Side-chain changes in a nanobody designed against ResA

The target is the thiol-disulfide oxidoreductase ResA from Pseudomonadota, or possibly one domain of it.

Target sequence: MLLNTPVCDFGWKAPDFALKDPDGNSFTMSECIGEKGLLLAFVCNHCPYVQAIGDRLAANTSLLISEGFGVLAVMSNDYHSVPADAPRKMKDFSQLYDFEFPYLVDENQTVGKRYGAVCTPDFFGLNSKGELQYRGR

Starting nanobody (VHH) sequence: QVQLVESGGGLVQAGGSLRLSCAASGSIDSISIMGWYRQAPGKERELVAAIIIFLDLIYYADSVKGRFTISRDNAKNTVYLQMNSLKPEDTAVYYCAAIDGKEKKYYWGQGTQVTVSS

Computed backbone of the complex, before any changes:
Amino acid sequence: MLLNTPVCDFGWKAPDFALKDPDGNSFTMSECIGEKGLLLAFVCNHCPYVQAIGDRLAANTSLLISEGFGVLAVMSNDYHSVPADAPRKMKDFSQLYDFEFPYLVDENQTVGKRYGAVCTPDFFGLNSKGELQYRGR
Amino acid sequence: QVQLVESGGGLVQAGGSLRLSCAASGSIDSISIMGWYRQAPGKERELVAAIIIFLDLIYYADSVKGRFTISRDNAKNTVYLQMNSLKPEDTAVYYCAAIDGKEKKYYWGQGTQVTVSS
Repeated sequence: MLLNTPVCDFGWKAPDFALKDPDGNSFTMSECIGEKGLLLAFVCNHCPYVQAIGDRLAANTSLLISEGFGVLAVMSNDYHSVPADAPRKMKDFSQLYDFEFPYLVDENQTVGKRYGAVCTPDFFGLNSKGELQYRGR
Repeated sequence: QVQLVESGGGLVQAGGSLRLSCAASGSIDSISIMGWYRQAPGKERELVAAIIIFLDLIYYADSVKGRFTISRDNAKNTVYLQMNSLKPEDTAVYYCAAIDGKEKKYYWGQGTQVTVSS
């Protein structure tokens, strides 16, 4: 039951993970946490809500990075079923908006399921210790 | 051009409370982050609390978490900082900041003094 998946409580220690970007570079979530915390976003290329905020997402995440936050995005769709979300398209999407953060492929959807990310965009705000402070869309 | 007007500072005894207000006016449609910084004498300005408006996400510095609450009144374009359980270490000039995400520009208020006596 998707609605019965536990919602992360404040202070929940976010599970670590390692994923690759479309070029094959590996990123570990815990190593990307900044001095002030981490913004973790579950997004996809084809989502109209993500497309509608693309410029603002890029500008605001750039500012967050300059303030000492880390930023990561994760694509958890099965891109074999949704080709618009394929890694090549993710690279094009990042370049279109000039995203300054890694945009990672969750090949088997394991990270998305573990986080309970059921829609996009889905944002997780973590503190410097990797504990959940905010969750929203 | 954004203008920020701060109010609510003052002198308070340790354990007391104050509520700071920051009213934003002008070209505010693209303000994406509003928050509070503070600067004690001889120290660097530090981020205390912020609202990332387009994500509806709130940040607090570890030193104030659980004691301070930031909130926003969208109708008045006003951000508040409710400061409870104040300590002498909270003594500082508190500055409101607004960040225009479209122009990537910071706007600052003039600052309001908060003094917490032991």

Numbering is sequential along each chain, without an antibody scheme. The target site combines a largely helical stretch from Ile53 to Glu67, strand residues including Leu39, Phe123 and Tyr134, and loop residues Lys36 and Phe69. The binder's CDR1 and CDR3 loops meet the helical stretch, while CDR2 also reaches the strands and loops. All structures and binding effects here are computed rather than measured, with a model scoring each interface. Each variant is made from, and compared with, the best design so far, called the parent sequence.

The first binder change, p.Ser32Asp in CDR1, is predicted to boost binding. Serine hydrogen-bonds to target Asn60. Aspartate keeps that bond, rests against Asn60 and adds a salt bridge to target Arg56. This pairing of opposite charges probably explains the gain, and Asp32 enters the parent sequence.

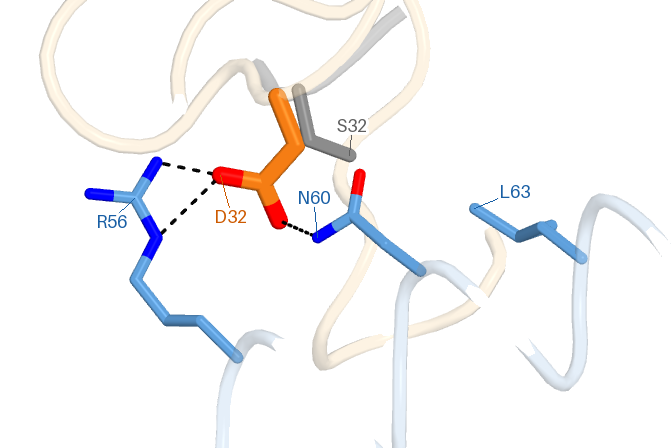
The p.Ser32Asp change, old side chain gray and new orange, with target Arg56, Asn60 and Leu63 in blue. These views use one predicted model apiece and draw its polar contacts as dashes; a bond that most other predictions lack is treated as absent in the text.

Combining p.Ile33Tyr in CDR1 with p.Asp56Trp and p.Tyr59Ile in CDR2 scores far below the parent sequence. Beforehand, binder Ile33 touches target Leu63, binder Asp56 grazes target Gly136, and binder Tyr59 lies against target Lys36 and Phe69. The variant cannot be placed reliably, so its contacts are unknown. The added rings may crowd the interface, but no single change can be blamed.

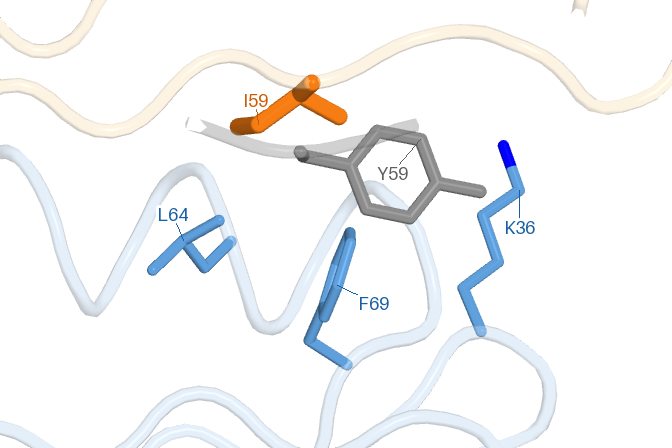
The p.Tyr59Ile change with target Lys36, Leu64 and Phe69.

With p.Leu57Met in CDR2, computed binding goes up. The binder's leucine contacts target Phe123, Tyr134 and Arg135; methionine keeps Tyr134 and trades the others for Leu39. Its flexible, unbranched chain may fit this hydrophobic strand surface better. Met57 is carried forward.

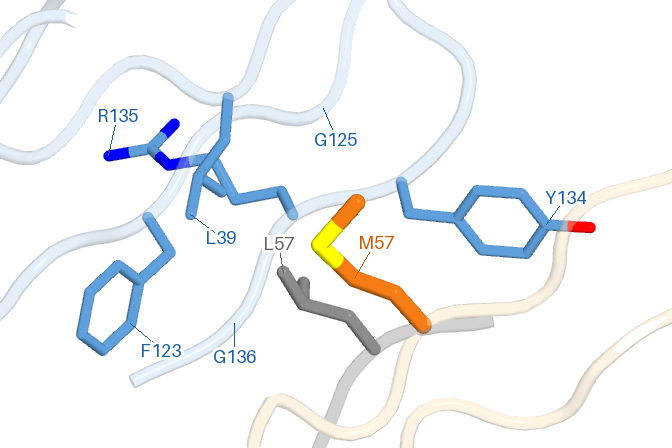
The p.Leu57Met change with target Leu39, Phe123, Tyr134 and Arg135.

Under p.Ile33Leu, p.Phe54Met and p.Met57Val together, the modelled interface deteriorates sharply. Binder Leu33 makes fuller contact with target Leu63, and Met54 in CDR2 keeps phenylalanine's target partners, Ile53, Arg56, Leu57 and Asn60. The shorter binder Val57 retains target Tyr134 but loses Leu39, and binder Asp32 loses its hydrogen bond. Removing the ring or shortening the reach could each be costly, but this variant cannot separate them.

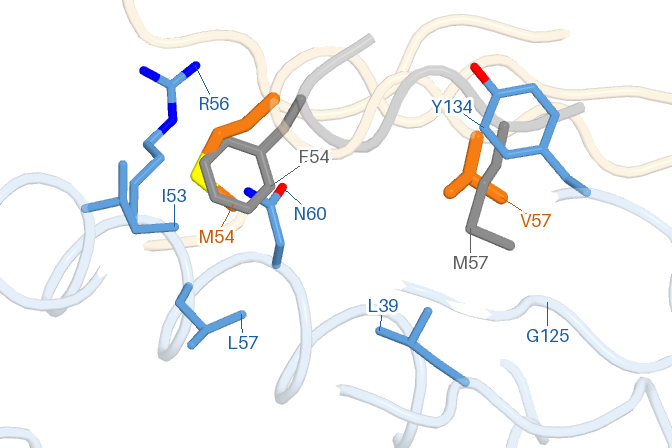
The p.Phe54Met and p.Met57Val changes with target Leu39, Ile53, Arg56, Leu57 and Tyr134.

The calculation disfavors p.Tyr59Phe. Without its hydroxyl, the binder's ring still meets target Phe69 but no longer Lys36, and the hydrogen bond from binder Asp32 to target Asn60 also disappears. Tyrosine plausibly suits this spot because it offers a ring to one neighbor and a polar tip to the other.

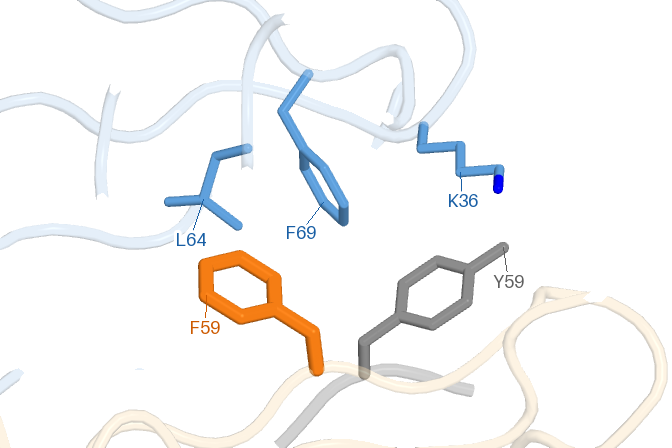
The p.Tyr59Phe change with target Lys36, Leu64 and Phe69.

The CDR2 change p.Leu55Gln is predicted to diminish binding. Like leucine, glutamine sits against target Leu39 and Phe123. It also hydrogen-bonds to target Asn60, while binder Asp32 loses its own bond to that residue. An amide sheds water to occupy a hydrophobic site, and the new bond probably fails to repay that cost.

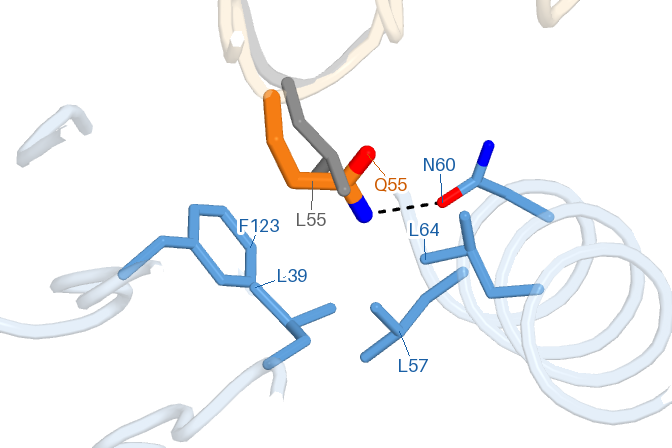
The p.Leu55Gln change with target Leu39, Asn60 and Phe123.

Computed binding goes down steeply with p.Phe54Asp. In the parent sequence, the ring nestles among target Ile53, Arg56, Leu57 and Asn60; with aspartate, the model finds no dependable arrangement of the complex. Despite the nearby arginine, a carboxylate seems poorly suited to this partly hydrophobic patch.

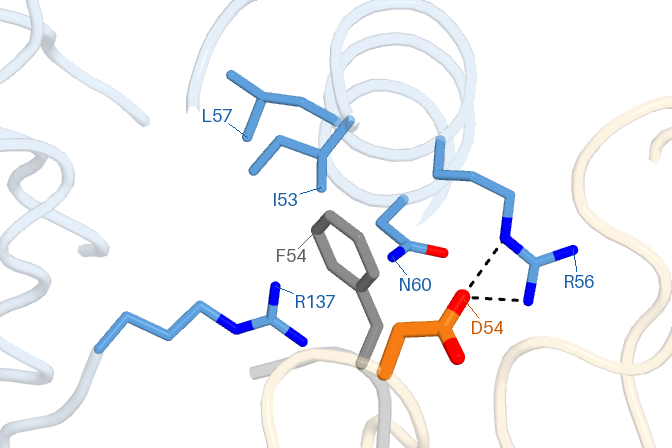
The p.Phe54Asp change with target Ile53, Arg56, Leu57 and Asn60.

At the same position, p.Phe54Ala scores below the parent sequence. Of the ring's target partners, the small methyl group retains only Arg56, and neighboring binder Leu55 loses target Leu39. Because alanine mostly just removes bulk, the result suggests that filling this space matters.

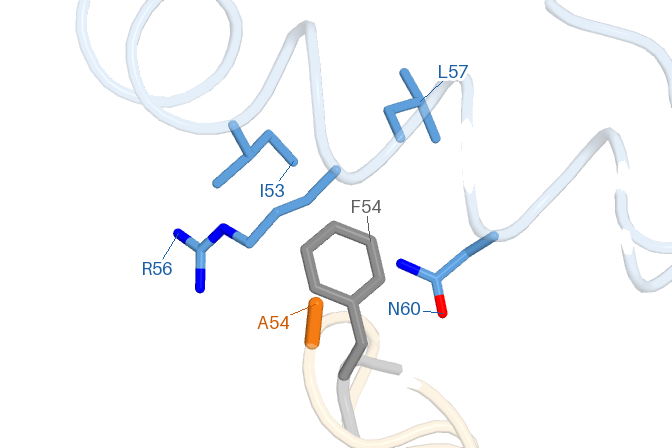
The p.Phe54Ala change with target Ile53, Arg56, Leu57 and Asn60.

The p.Phe54Lys variant is strongly disfavored by the calculation. Its placement is too uncertain to tell what replaces the ring's contacts with the helix. Since both aspartate and lysine fare worse than alanine, burying a charge of either sign probably costs more than leaving a gap.

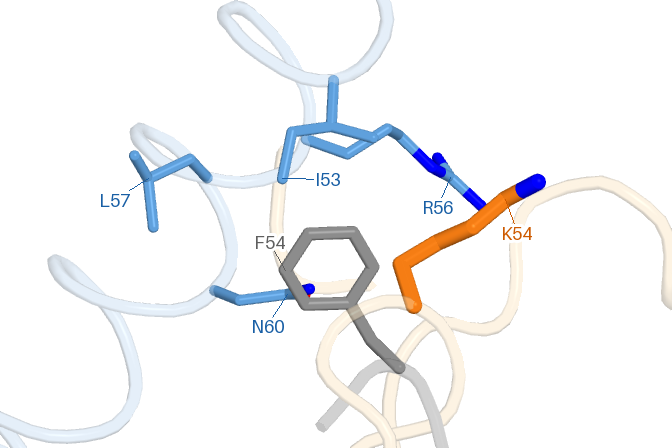
The p.Phe54Lys change with target Ile53, Arg56, Leu57 and Asn60.

With p.Phe54Gln, the modelled interface deteriorates. Glutamine keeps target Arg56 but gives up Ile53, Leu57 and Asn60, as alanine does. A neutral polar chain appears less disruptive than a charged one, yet its length does not replace a broad nonpolar face. Phe54 stays.

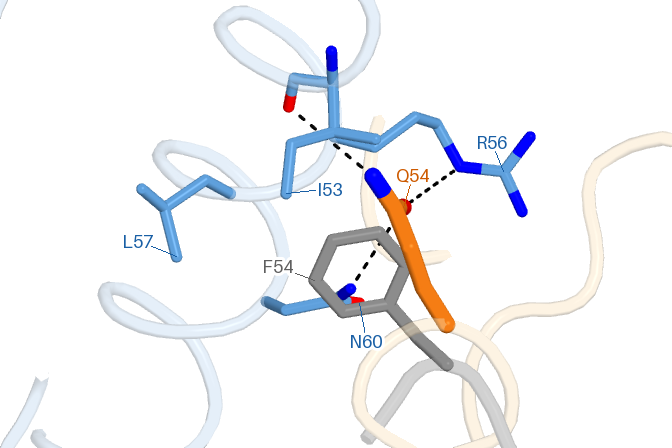
The p.Phe54Gln change with target Ile53, Arg56, Leu57 and Asn60.

In CDR3, p.Lys104Met lowers computed binding. Lysine hydrogen-bonds to target Ser62 and lies along Leu63. Methionine touches both but forms no such bond, and its nonpolar contact apparently does not make up the difference.

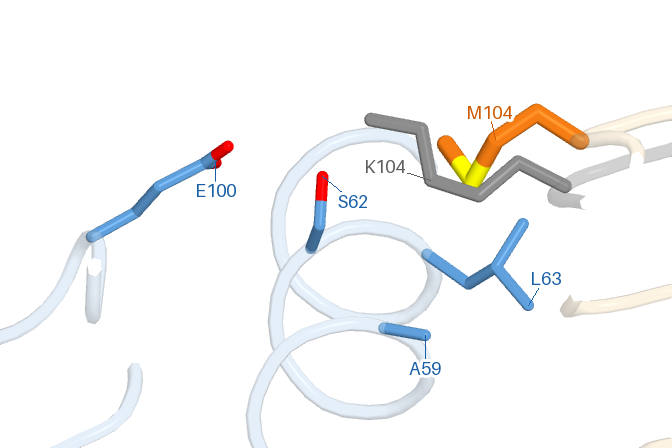
The p.Lys104Met change with target Ala59, Ser62 and Leu63.

The variant carrying p.Met57Ile scores below the parent sequence. Isoleucine keeps target Tyr134 but contacts Phe123 instead of Leu39, much like the original leucine. Leucine, valine and isoleucine all miss target Leu39 from here, which supports the idea that methionine's reach is useful.

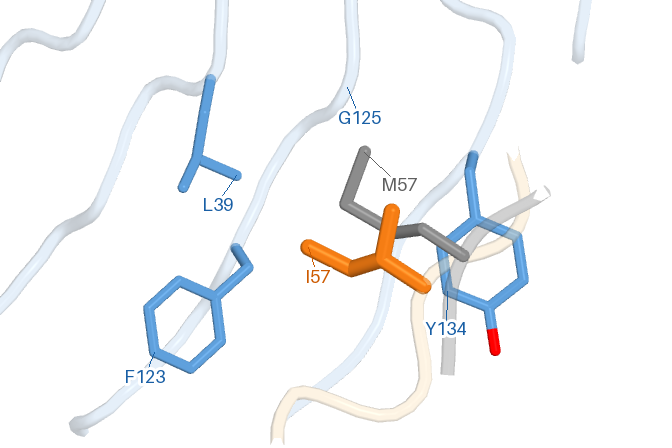
The p.Met57Ile change with target Leu39, Phe123 and Tyr134.

With p.Gly101Pro in CDR3, the modelled interface improves greatly. Glycine only brushes target Ala59 and Leu63, whereas proline's ring settles against Ala59, Asn60 and Leu63. Binder Lys104 and Tyr106 also gain packing with target Ser62 and Leu63, respectively. Proline adds nonpolar surface and restricts the backbone, so it may both fill a gap and hold the loop in a suitable shape. Pro101 joins the parent sequence.

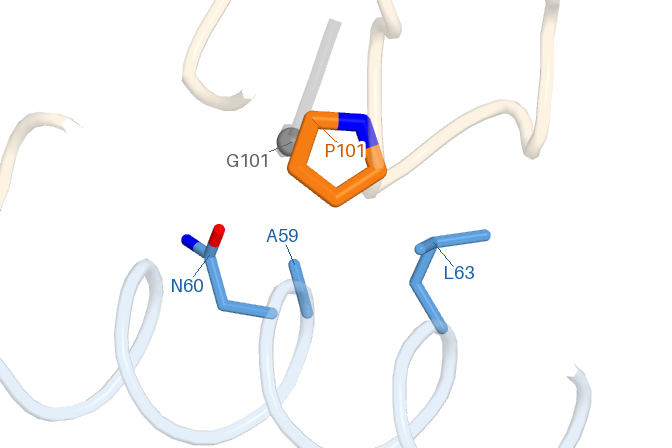
The p.Gly101Pro change with target Ala59, Asn60 and Leu63.

The CDR1 change p.Asp29Ser leaves computed binding essentially unchanged. Neither side chain makes lasting contact with the target, which likely explains why removing the charge matters so little. The parent sequence keeps Asp29.

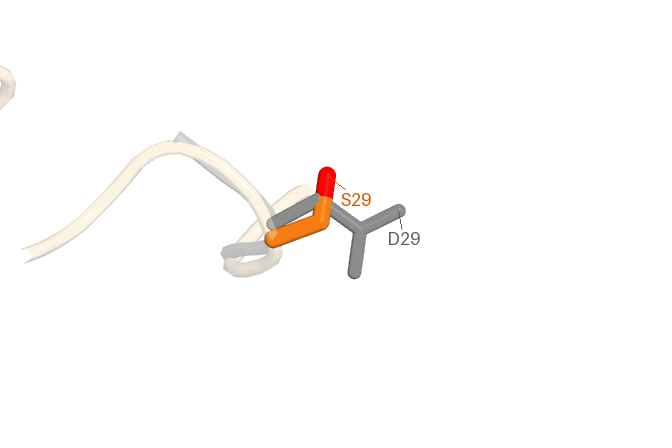
The p.Asp29Ser change, with no target residue near enough to draw.

Nearby, p.Asp32Leu is predicted to diminish binding greatly. Leucine touches target Asn60 and Leu63 but cannot form aspartate's salt bridge to Arg56 or hydrogen bond to Asn60. Together with the serine comparison, this suggests that the position rewards polar pairing over hydrophobic contact.

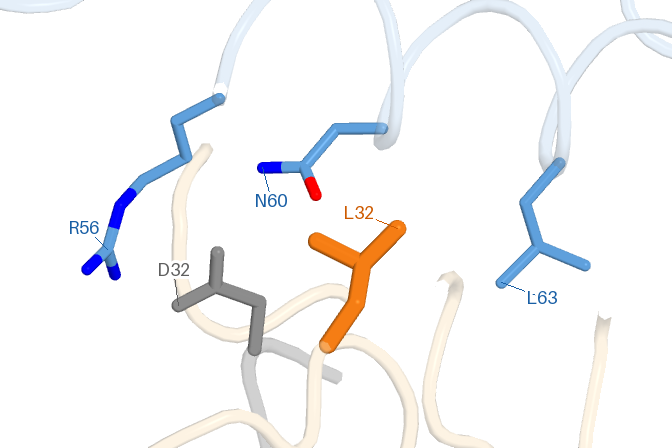
The p.Asp32Leu change with target Arg56, Asn60 and Leu63.

Combining p.Met34Leu in CDR1 with p.Glu103Gln and p.Lys104Phe in CDR3 scores above the parent sequence, and all are kept. Binder positions 34 and 103 make no persistent target contact before or after. Phenylalanine gives up lysine's hydrogen bond but still covers target Ser62 and Leu63 and extends to Ser66, while binder Lys102 gains contact with target Ala59. A broad ring might offset the lost bond where methionine does not, though no variant isolates its contribution.

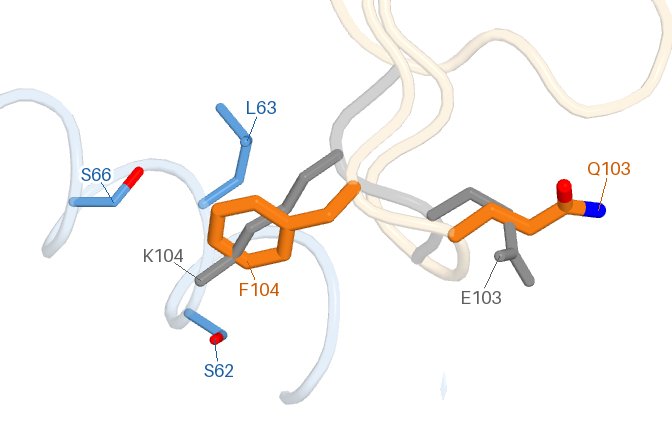
The p.Lys104Phe and p.Glu103Gln changes with target Ser62, Leu63 and Ser66.

The best design overall carries p.Ser32Asp, p.Met34Leu, p.Leu57Met, p.Gly101Pro, p.Glu103Gln and p.Lys104Phe. It scores far above the starting nanobody, and its interface is predicted with confidence.

Final sequence: QVQLVESGGGLVQAGGSLRLSCAASGSIDSIDILGWYRQAPGKERELVAAIIIFLDMIYYADSVKGRFTISRDNAKNTVYLQMNSLKPEDTAVYYCAAIDPKQFKYYWGQGTQVTVSS

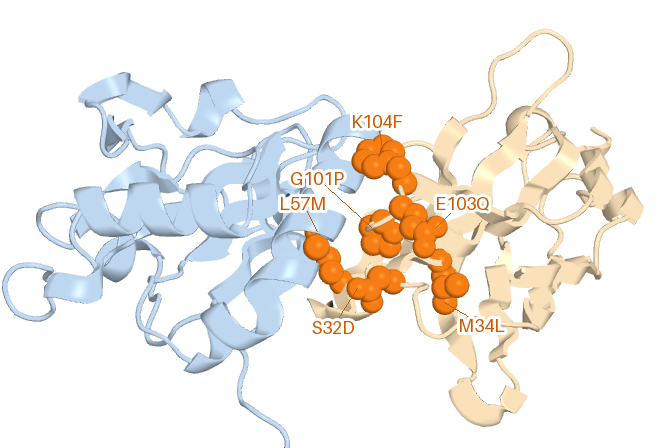
The final complex, target pale blue and binder pale orange, with side chains that differ from the start as orange spheres.

Against this target, the predictions favor a hydrophobic center in the binder's CDR2: Phe54 against the helix, Leu55 against target Leu39 and Phe123, and an unbranched Met57 spanning target Leu39 and Tyr134. Around it they favor polar groups with suitable partners, namely binder Asp32 beside target Arg56 and Asn60, and binder Tyr59 beside target Lys36. In CDR3 they strongly favor Pro101 against the helix, and support Phe104 only alongside its companion changes. Binder Tyr37 and Tyr106 hydrogen-bond to target Glu67, though their importance is untested. The calculations argue against charged, polar or very small side chains at binder position 54, and against glutamine at 55, branched chains at 57, leucine at 32, methionine at 104 and removal of the hydroxyl at 59.